# Reshaping a nanobody against an anti-sigma factor antagonist

Let's start with a tyrosine. It sits on a loop of our target, an anti-sigma factor antagonist, beside helices rich in isoleucine and leucine.

Here is the target: MTDPTLTATRRTHAGGATVLAVAGELDHHTAPELTRLIQEEPFGPALPVLIDLSGLTYCDSTGITVLIGADRQAREAGAPLVLVGVTADQMHVFRIIGLDQLFTFQPTVEDAIEALRA

And our starting nanobody: QVQLQESGGGLVQAGGSLRLSCAASGNTRIILDMGWYRQAPGKEREFVAGIDPFGRAEYADSVKGRFTISRDNAKNTVYLQMNSLKPEDTAVYYCAVTLIDLDGGGEEYVYWGQGTQVTVSS

Predicted complex (target, then binder):
Amino acid sequence: MTDPTLTATRRTHAGGATVLAVAGELDHHTAPELTRLIQEEPFGPALPVLIDLSGLTYCDSTGITVLIGADRQAREAGAPLVLVGVTADQMHVFRIIGLDQLFTFQPTVEDAIEALRA
Amino acid sequence: QVQLQESGGGLVQAGGSLRLSCAASGNTRIILDMGWYRQAPGKEREFVAGIDPFGRAEYADSVKGRFTISRDNAKNTVYLQMNSLKPEDTAVYYCAVTLIDLDGGGEEYVYWGQGTQVTVSS
């Protein structure tokens, strides 16, 4: 049985938020799987979506474009979107290229849920 | 609006070196990949080297081991160090960047510089 280089799954957190958990390598070969999950997600104002990147081991420009696409879809629907678990090294690059101005980031799912309640 | 400012081309003897640079400036945007292409007279434009936001580089086979691409994300600038130059490297070198225009609906665009001439004499 061949293991995939990307695992992308959907779950509902106890507080009602959707968590899209991403593990492995997000690149031009694997991006379609995450794109599919995002496109299937019913974004709405009372439907927070968290993208959990804590399992991400590799990300390229295609992966960044997929995340920007998720932000666009969320904004069009008025839905809260939070990126969770980005490593310090990844965050450094994200800040320099300006993604910190686009996305909301939190260290953990629990932190994101708490921030959304405030 | 994105503007690309290329520099560093010129005339050099075979075996010599040149360093090209290209700075991207403009309003709100996310710059993703940066790279270099070249076009010799009568030939199609070809890929030379590319580098992603994480610093990972890719090279055409014809330049591997001789050219080194790098970028400074804070300055939105890409560099091409060209060593052991050959007459076959003679071309106009074009800077290319891929970016996301946040004001334009988040679509991905490729922008090109005007080009800088590199001439390698025997």

The structures are model-generated, and every binding effect is predicted from them rather than measured. Numbering runs sequentially along each chain, not by an antibody scheme.

Initially, the binder's CDR2 meets that tyrosine, Tyr58, and nearby helical residues. CDR1 touches the target around Ser61 and Ile97, while CDR3 reaches its Ile68, Arg72 and Leu102.

## Glycine 105 to proline

The proline variant is predicted to bind about as well as the running best, our starting design, which stays. Either residue lets this CDR3 backbone hydrogen-bond to target Arg72. Binder Gly104 adds another such bond, but binder Leu102 loses the target's Leu102.

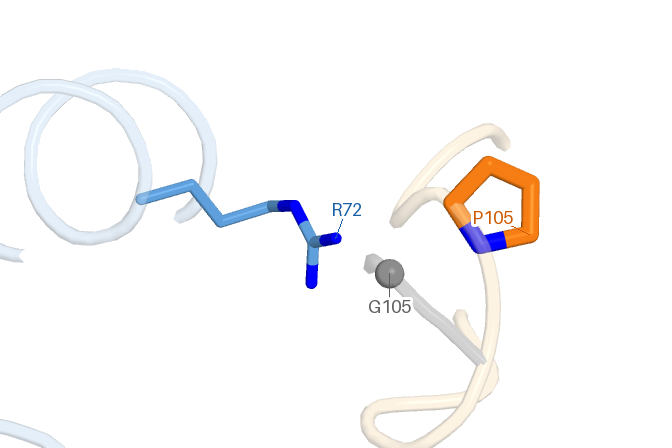
Glycine 105 to proline by Arg72, with the old residue gray, the new orange and the target blue. Throughout, dashed lines are the polar contacts of just the one model drawn; the text counts only contacts that most of the models share.

## Arginine 56 to isoleucine

Carrying isoleucine here, the binder is expected to attach less firmly. In CDR2, arginine lies against target Tyr58 and hydrogen-bonds to it and to the Cys59 backbone. Isoleucine keeps only the packing, and a branched, greasy group may suit this loop's polar edge poorly.

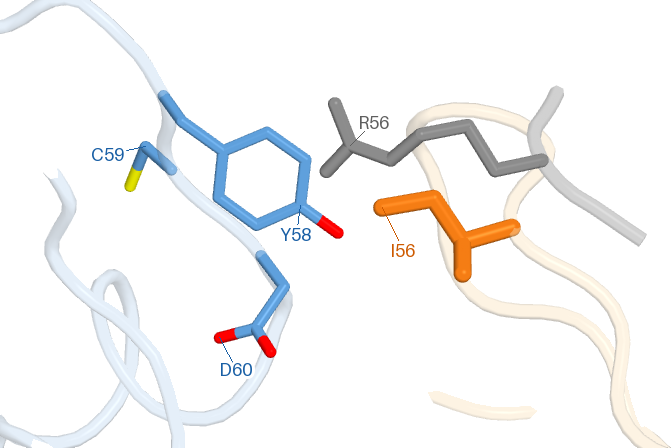
Arginine 56 to isoleucine, with target Tyr58, Cys59 and Asp60.

## Aspartate 52 to lysine

Introduced into CDR2, lysine is a large predicted setback. Aspartate only grazes target Asp60 and Ser61, and the variant yields no reliable bound structure, so contacts cannot tell us why.

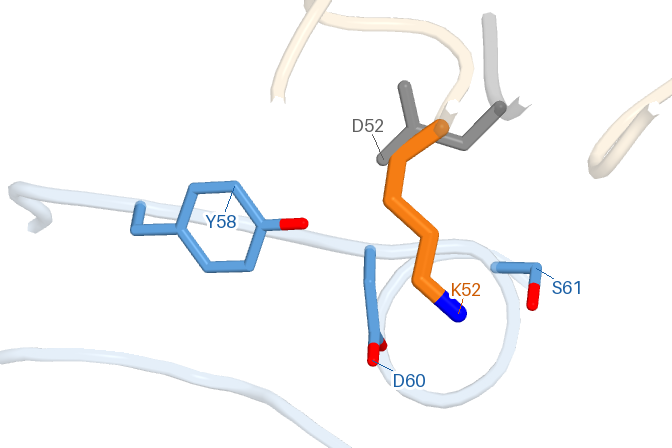
Aspartate 52 to lysine, with target Tyr58, Asp60 and Ser61.

## Glycine 106 to tyrosine

This variant is modelled as a stronger binder and becomes the running best. Glycine, in CDR3, has no lasting contact, whereas tyrosine rests against target Ile68, Arg72 and Leu102. Its ring probably covers hydrophobic surface that was going unused.

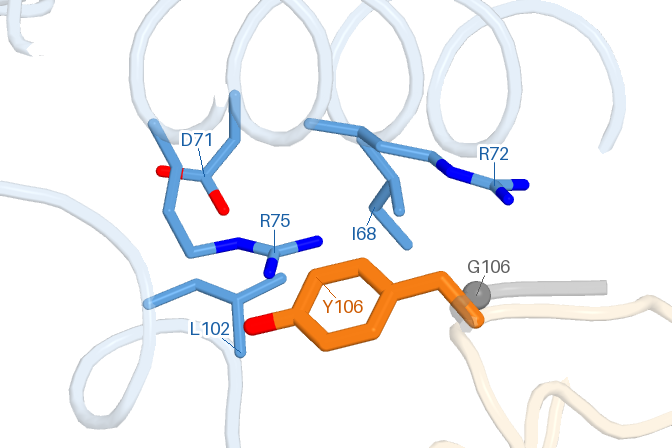
Glycine 106 to tyrosine, with target Ile68, Asp71, Arg72 and Leu102.

## Phenylalanine 54 to methionine

With methionine, the binder is predicted to hold less firmly. The CDR2 phenylalanine nestles among target Cys59, Asp60, Ile64, Val93 and Phe94. Methionine retains only Val93, although binder Tyr106 picks up target Asp71. A flexible chain apparently cannot replace a broad ring here.

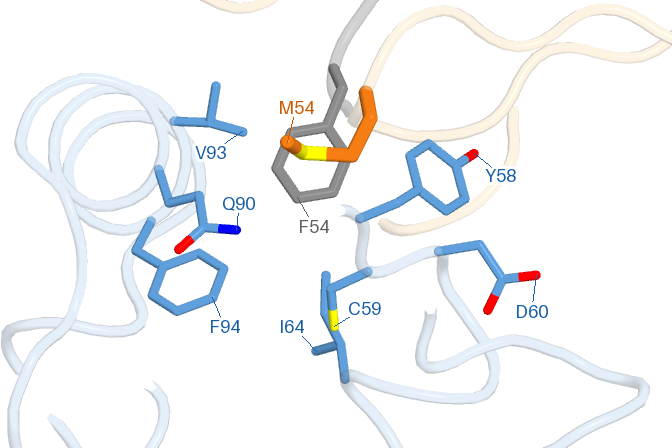
Phenylalanine 54 to methionine, with target Cys59, Ile64, Val93 and Phe94.

## Leucine 32 to isoleucine

This CDR1 swap is a computed setback for binding. Leucine touches target Ser61 and Ile64, while isoleucine reaches only Ser61. Branching nearer the backbone likely spoils the fit, despite a new contact between binder Tyr106 and target Asp71.

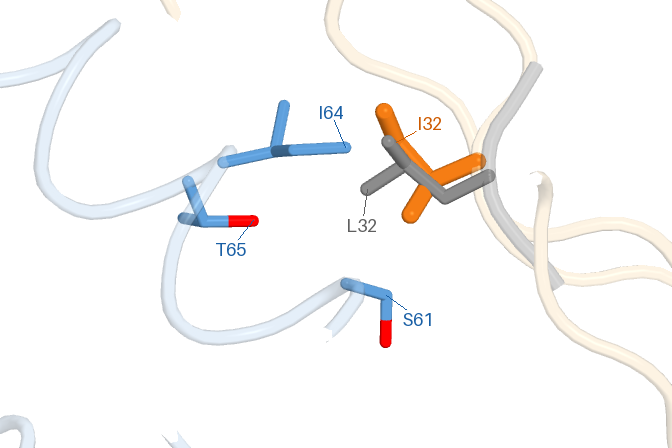
Leucine 32 to isoleucine, with target Ser61, Ile64 and Thr65.

## Aspartate 52 to tyrosine

The tyrosine variant is predicted to bind far more weakly than the running best. Its ring presses on target Asp60, which aspartate merely brushes. Among other shifts, binder Arg56 trades its hydrogen bond to target Tyr58 for a salt bridge with Glu25, and binder Ile30 and Phe54 lose target Ile97 and Asp60, respectively. The bulk seems to unsettle the surrounding interface.

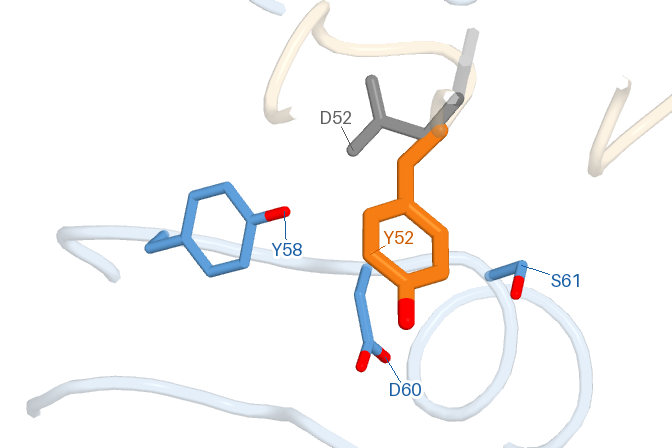
Aspartate 52 to tyrosine, with target Tyr58, Asp60 and Ser61.

## Arginine 56 to glycine

Carrying glycine, the binder is expected to attach about as firmly, so the running best stands. Arginine's contacts with target Tyr58 and Cys59 vanish, while binder Asp52 settles against target Asp60 and binder Pro53 against target Ile64. Perhaps these gains compensate, or the hydrogen bonds contribute little.

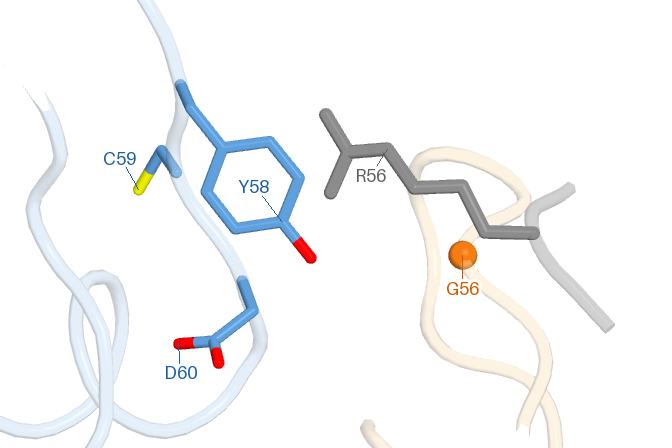
Arginine 56 to glycine, with target Tyr58, Cys59 and Asp60.

## Proline 53 to serine

Placed in CDR2, serine is a predicted setback. Both residues touch target Ile97, and binder Tyr106 gains target Asp71, so the contacts don't explain it. Proline's rigid ring may help shape the loop.

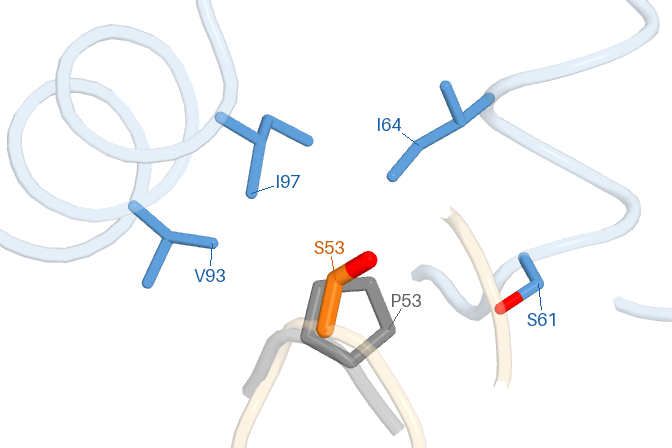
Proline 53 to serine, with target Ile64, Val93 and Ile97.

## Arginine 56 to valine

The valine variant is modelled as weaker than the running best. It loses arginine's hydrogen bonds and only skims target Tyr58, though binder Tyr106 gains target Asp71. Since glycine is tolerated, the branched hydrophobic group itself is our likelier culprit.

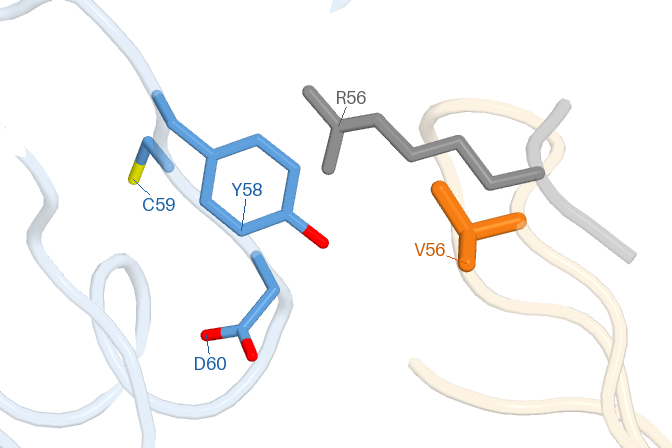
Arginine 56 to valine, with target Tyr58, Cys59 and Asp60.

## Phenylalanine 54 to tyrosine

With tyrosine here, the binder is predicted to attach more firmly, and we carry the swap forward. The ring keeps target Cys59, Asp60, Ile64 and Val93, gives up Phe94, and both touches and hydrogen-bonds to Gln90. The hydroxyl plausibly adds a polar anchor while preserving the aromatic fit.

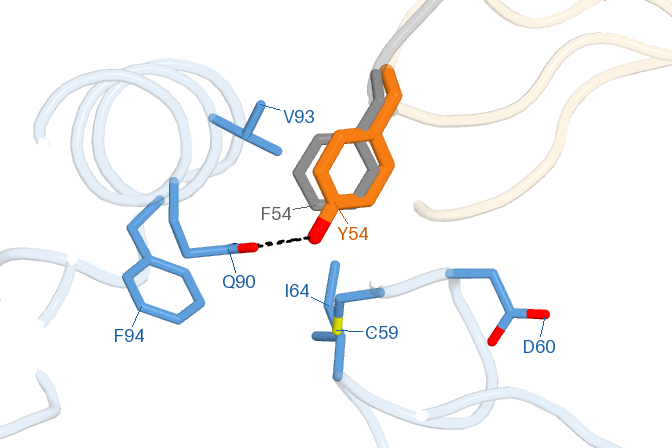
Phenylalanine 54 to tyrosine, with target Ile64, Gln90, Val93 and Phe94.

## Arginine 56 to leucine

Introduced here, leucine is a large computed setback. Arginine's packing and hydrogen bonds give way to a glancing touch on target Tyr58. Leucine may shield the loop's polar groups from water without offering them a partner, though the contacts don't explain the size of the drop.

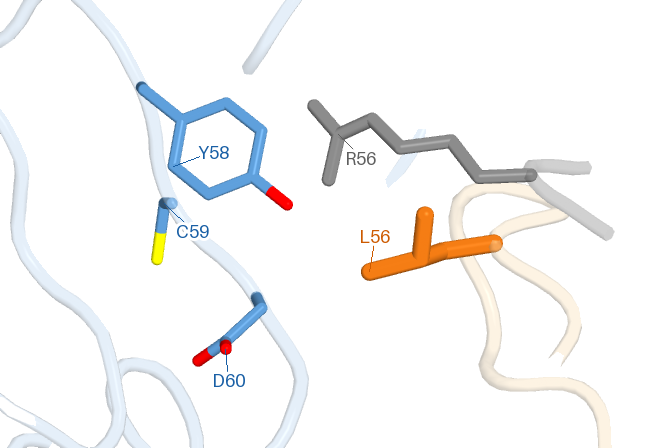
Arginine 56 to leucine, with target Tyr58, Cys59 and Asp60.

## Isoleucine 100 to leucine

This CDR3 variant is predicted to be a weaker binder than the running best. Either side chain meets target Ile68. Elsewhere, binder Glu108 gains a hydrogen bond to target Thr65, and binder Ile30 loses target Gly98. Shape may matter, but no clear cause emerges.

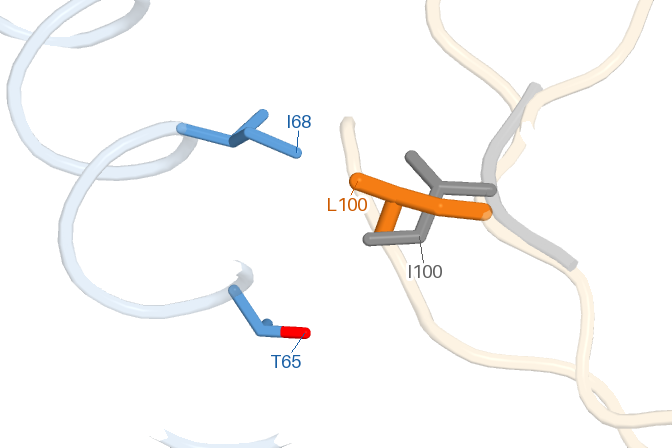
Isoleucine 100 to leucine, with target Thr65 and Ile68.

## Isoleucine 30 to glycine

Carrying this CDR1 swap, the binder is expected to hold more firmly, giving us a new running best. Isoleucine lies against target Ile97, Gly98 and Leu99; glycine instead makes a backbone-to-backbone hydrogen bond with Ile97. Binder Leu32 now reaches Ile97 too, and binder Leu102 moves from the target's Leu102 to its Leu99. Removing the side chain probably lets the backbone approach more closely.

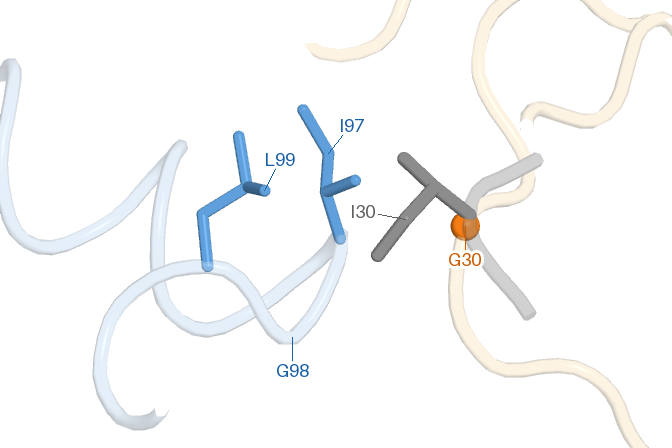
Isoleucine 30 to glycine, with target Ile97, Gly98 and Leu99.

## Proline 53 to tyrosine

In this position, tyrosine is a major predicted setback. Contact shifts from target Ile97 to Ile96, and binder Tyr54 loses its packing against target Asp60, Ile64 and Gln90. Despite new contacts with target Tyr58 and Glu25, the larger ring appears to unseat CDR2.

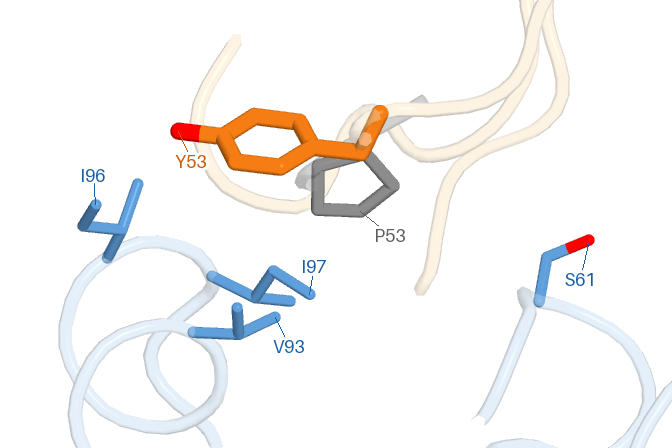
Proline 53 to tyrosine, with target Val93, Ile96 and Ile97.

## Leucine 32 to glutamine

The glutamine variant is modelled as far weaker than the running best. It keeps target Ile97 and adds Ser61, but binder Asp33 loses its hydrogen bond to that serine. Binder Tyr54 also leaves target Asp60 and Ile64, gaining Tyr58 and a bond to the Cys59 backbone. A polar amide may fit this largely hydrophobic spot poorly and disturb its neighbours.

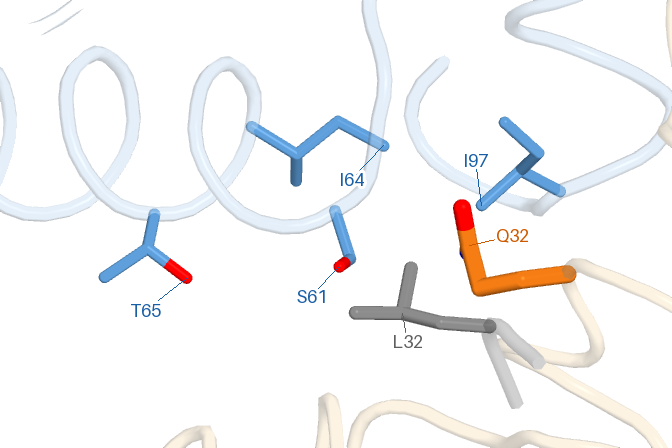
Leucine 32 to glutamine, with target Ser61, Ile64 and Ile97.

## What this target wants

Our overall best combines glycine 106 to tyrosine, phenylalanine 54 to tyrosine and isoleucine 30 to glycine. It is predicted to bind far better than the start, with a confidently modelled interface.

Its sequence is: QVQLQESGGGLVQAGGSLRLSCAASGNTRGILDMGWYRQAPGKEREFVAGIDPYGRAEYADSVKGRFTISRDNAKNTVYLQMNSLKPEDTAVYYCAVTLIDLDGGYEEYVYWGQGTQVTVSS

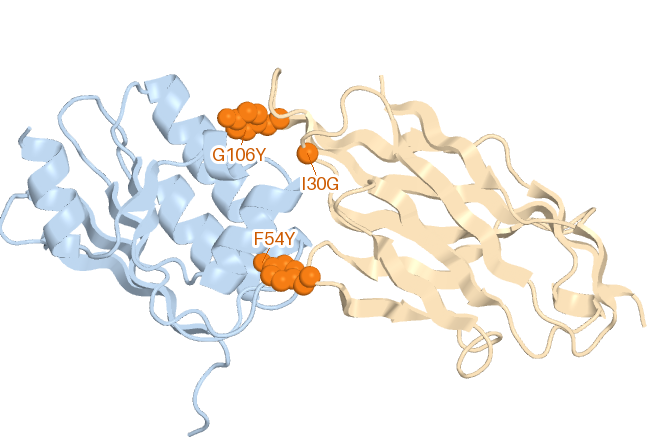
The final complex, with the target pale blue, the binder pale orange and the changed side chains as orange spheres.

The predictions favor tyrosines at two binder positions: 54, filling the space between the target's loop and helices and hydrogen-bonding to Gln90, and 106, covering target Ile68, Arg72 and Leu102 and, in the final model, hydrogen-bonding to Asp71. At 30 they favor glycine, whose backbone pairs with target Ile97.

They also favor keeping the binder's hydrophobic Leu32 and Ile100, where even isomers fare worse, along with rigid Pro53 and small Asp52. Binder Asp33, Asn73 and Leu102 make contacts but remain untested. Position 56 accepts arginine or glycine. The models advise against branched hydrophobic residues there, bulky ones at 52 or 53, serine at 53, methionine at 54 and a polar amide at 32.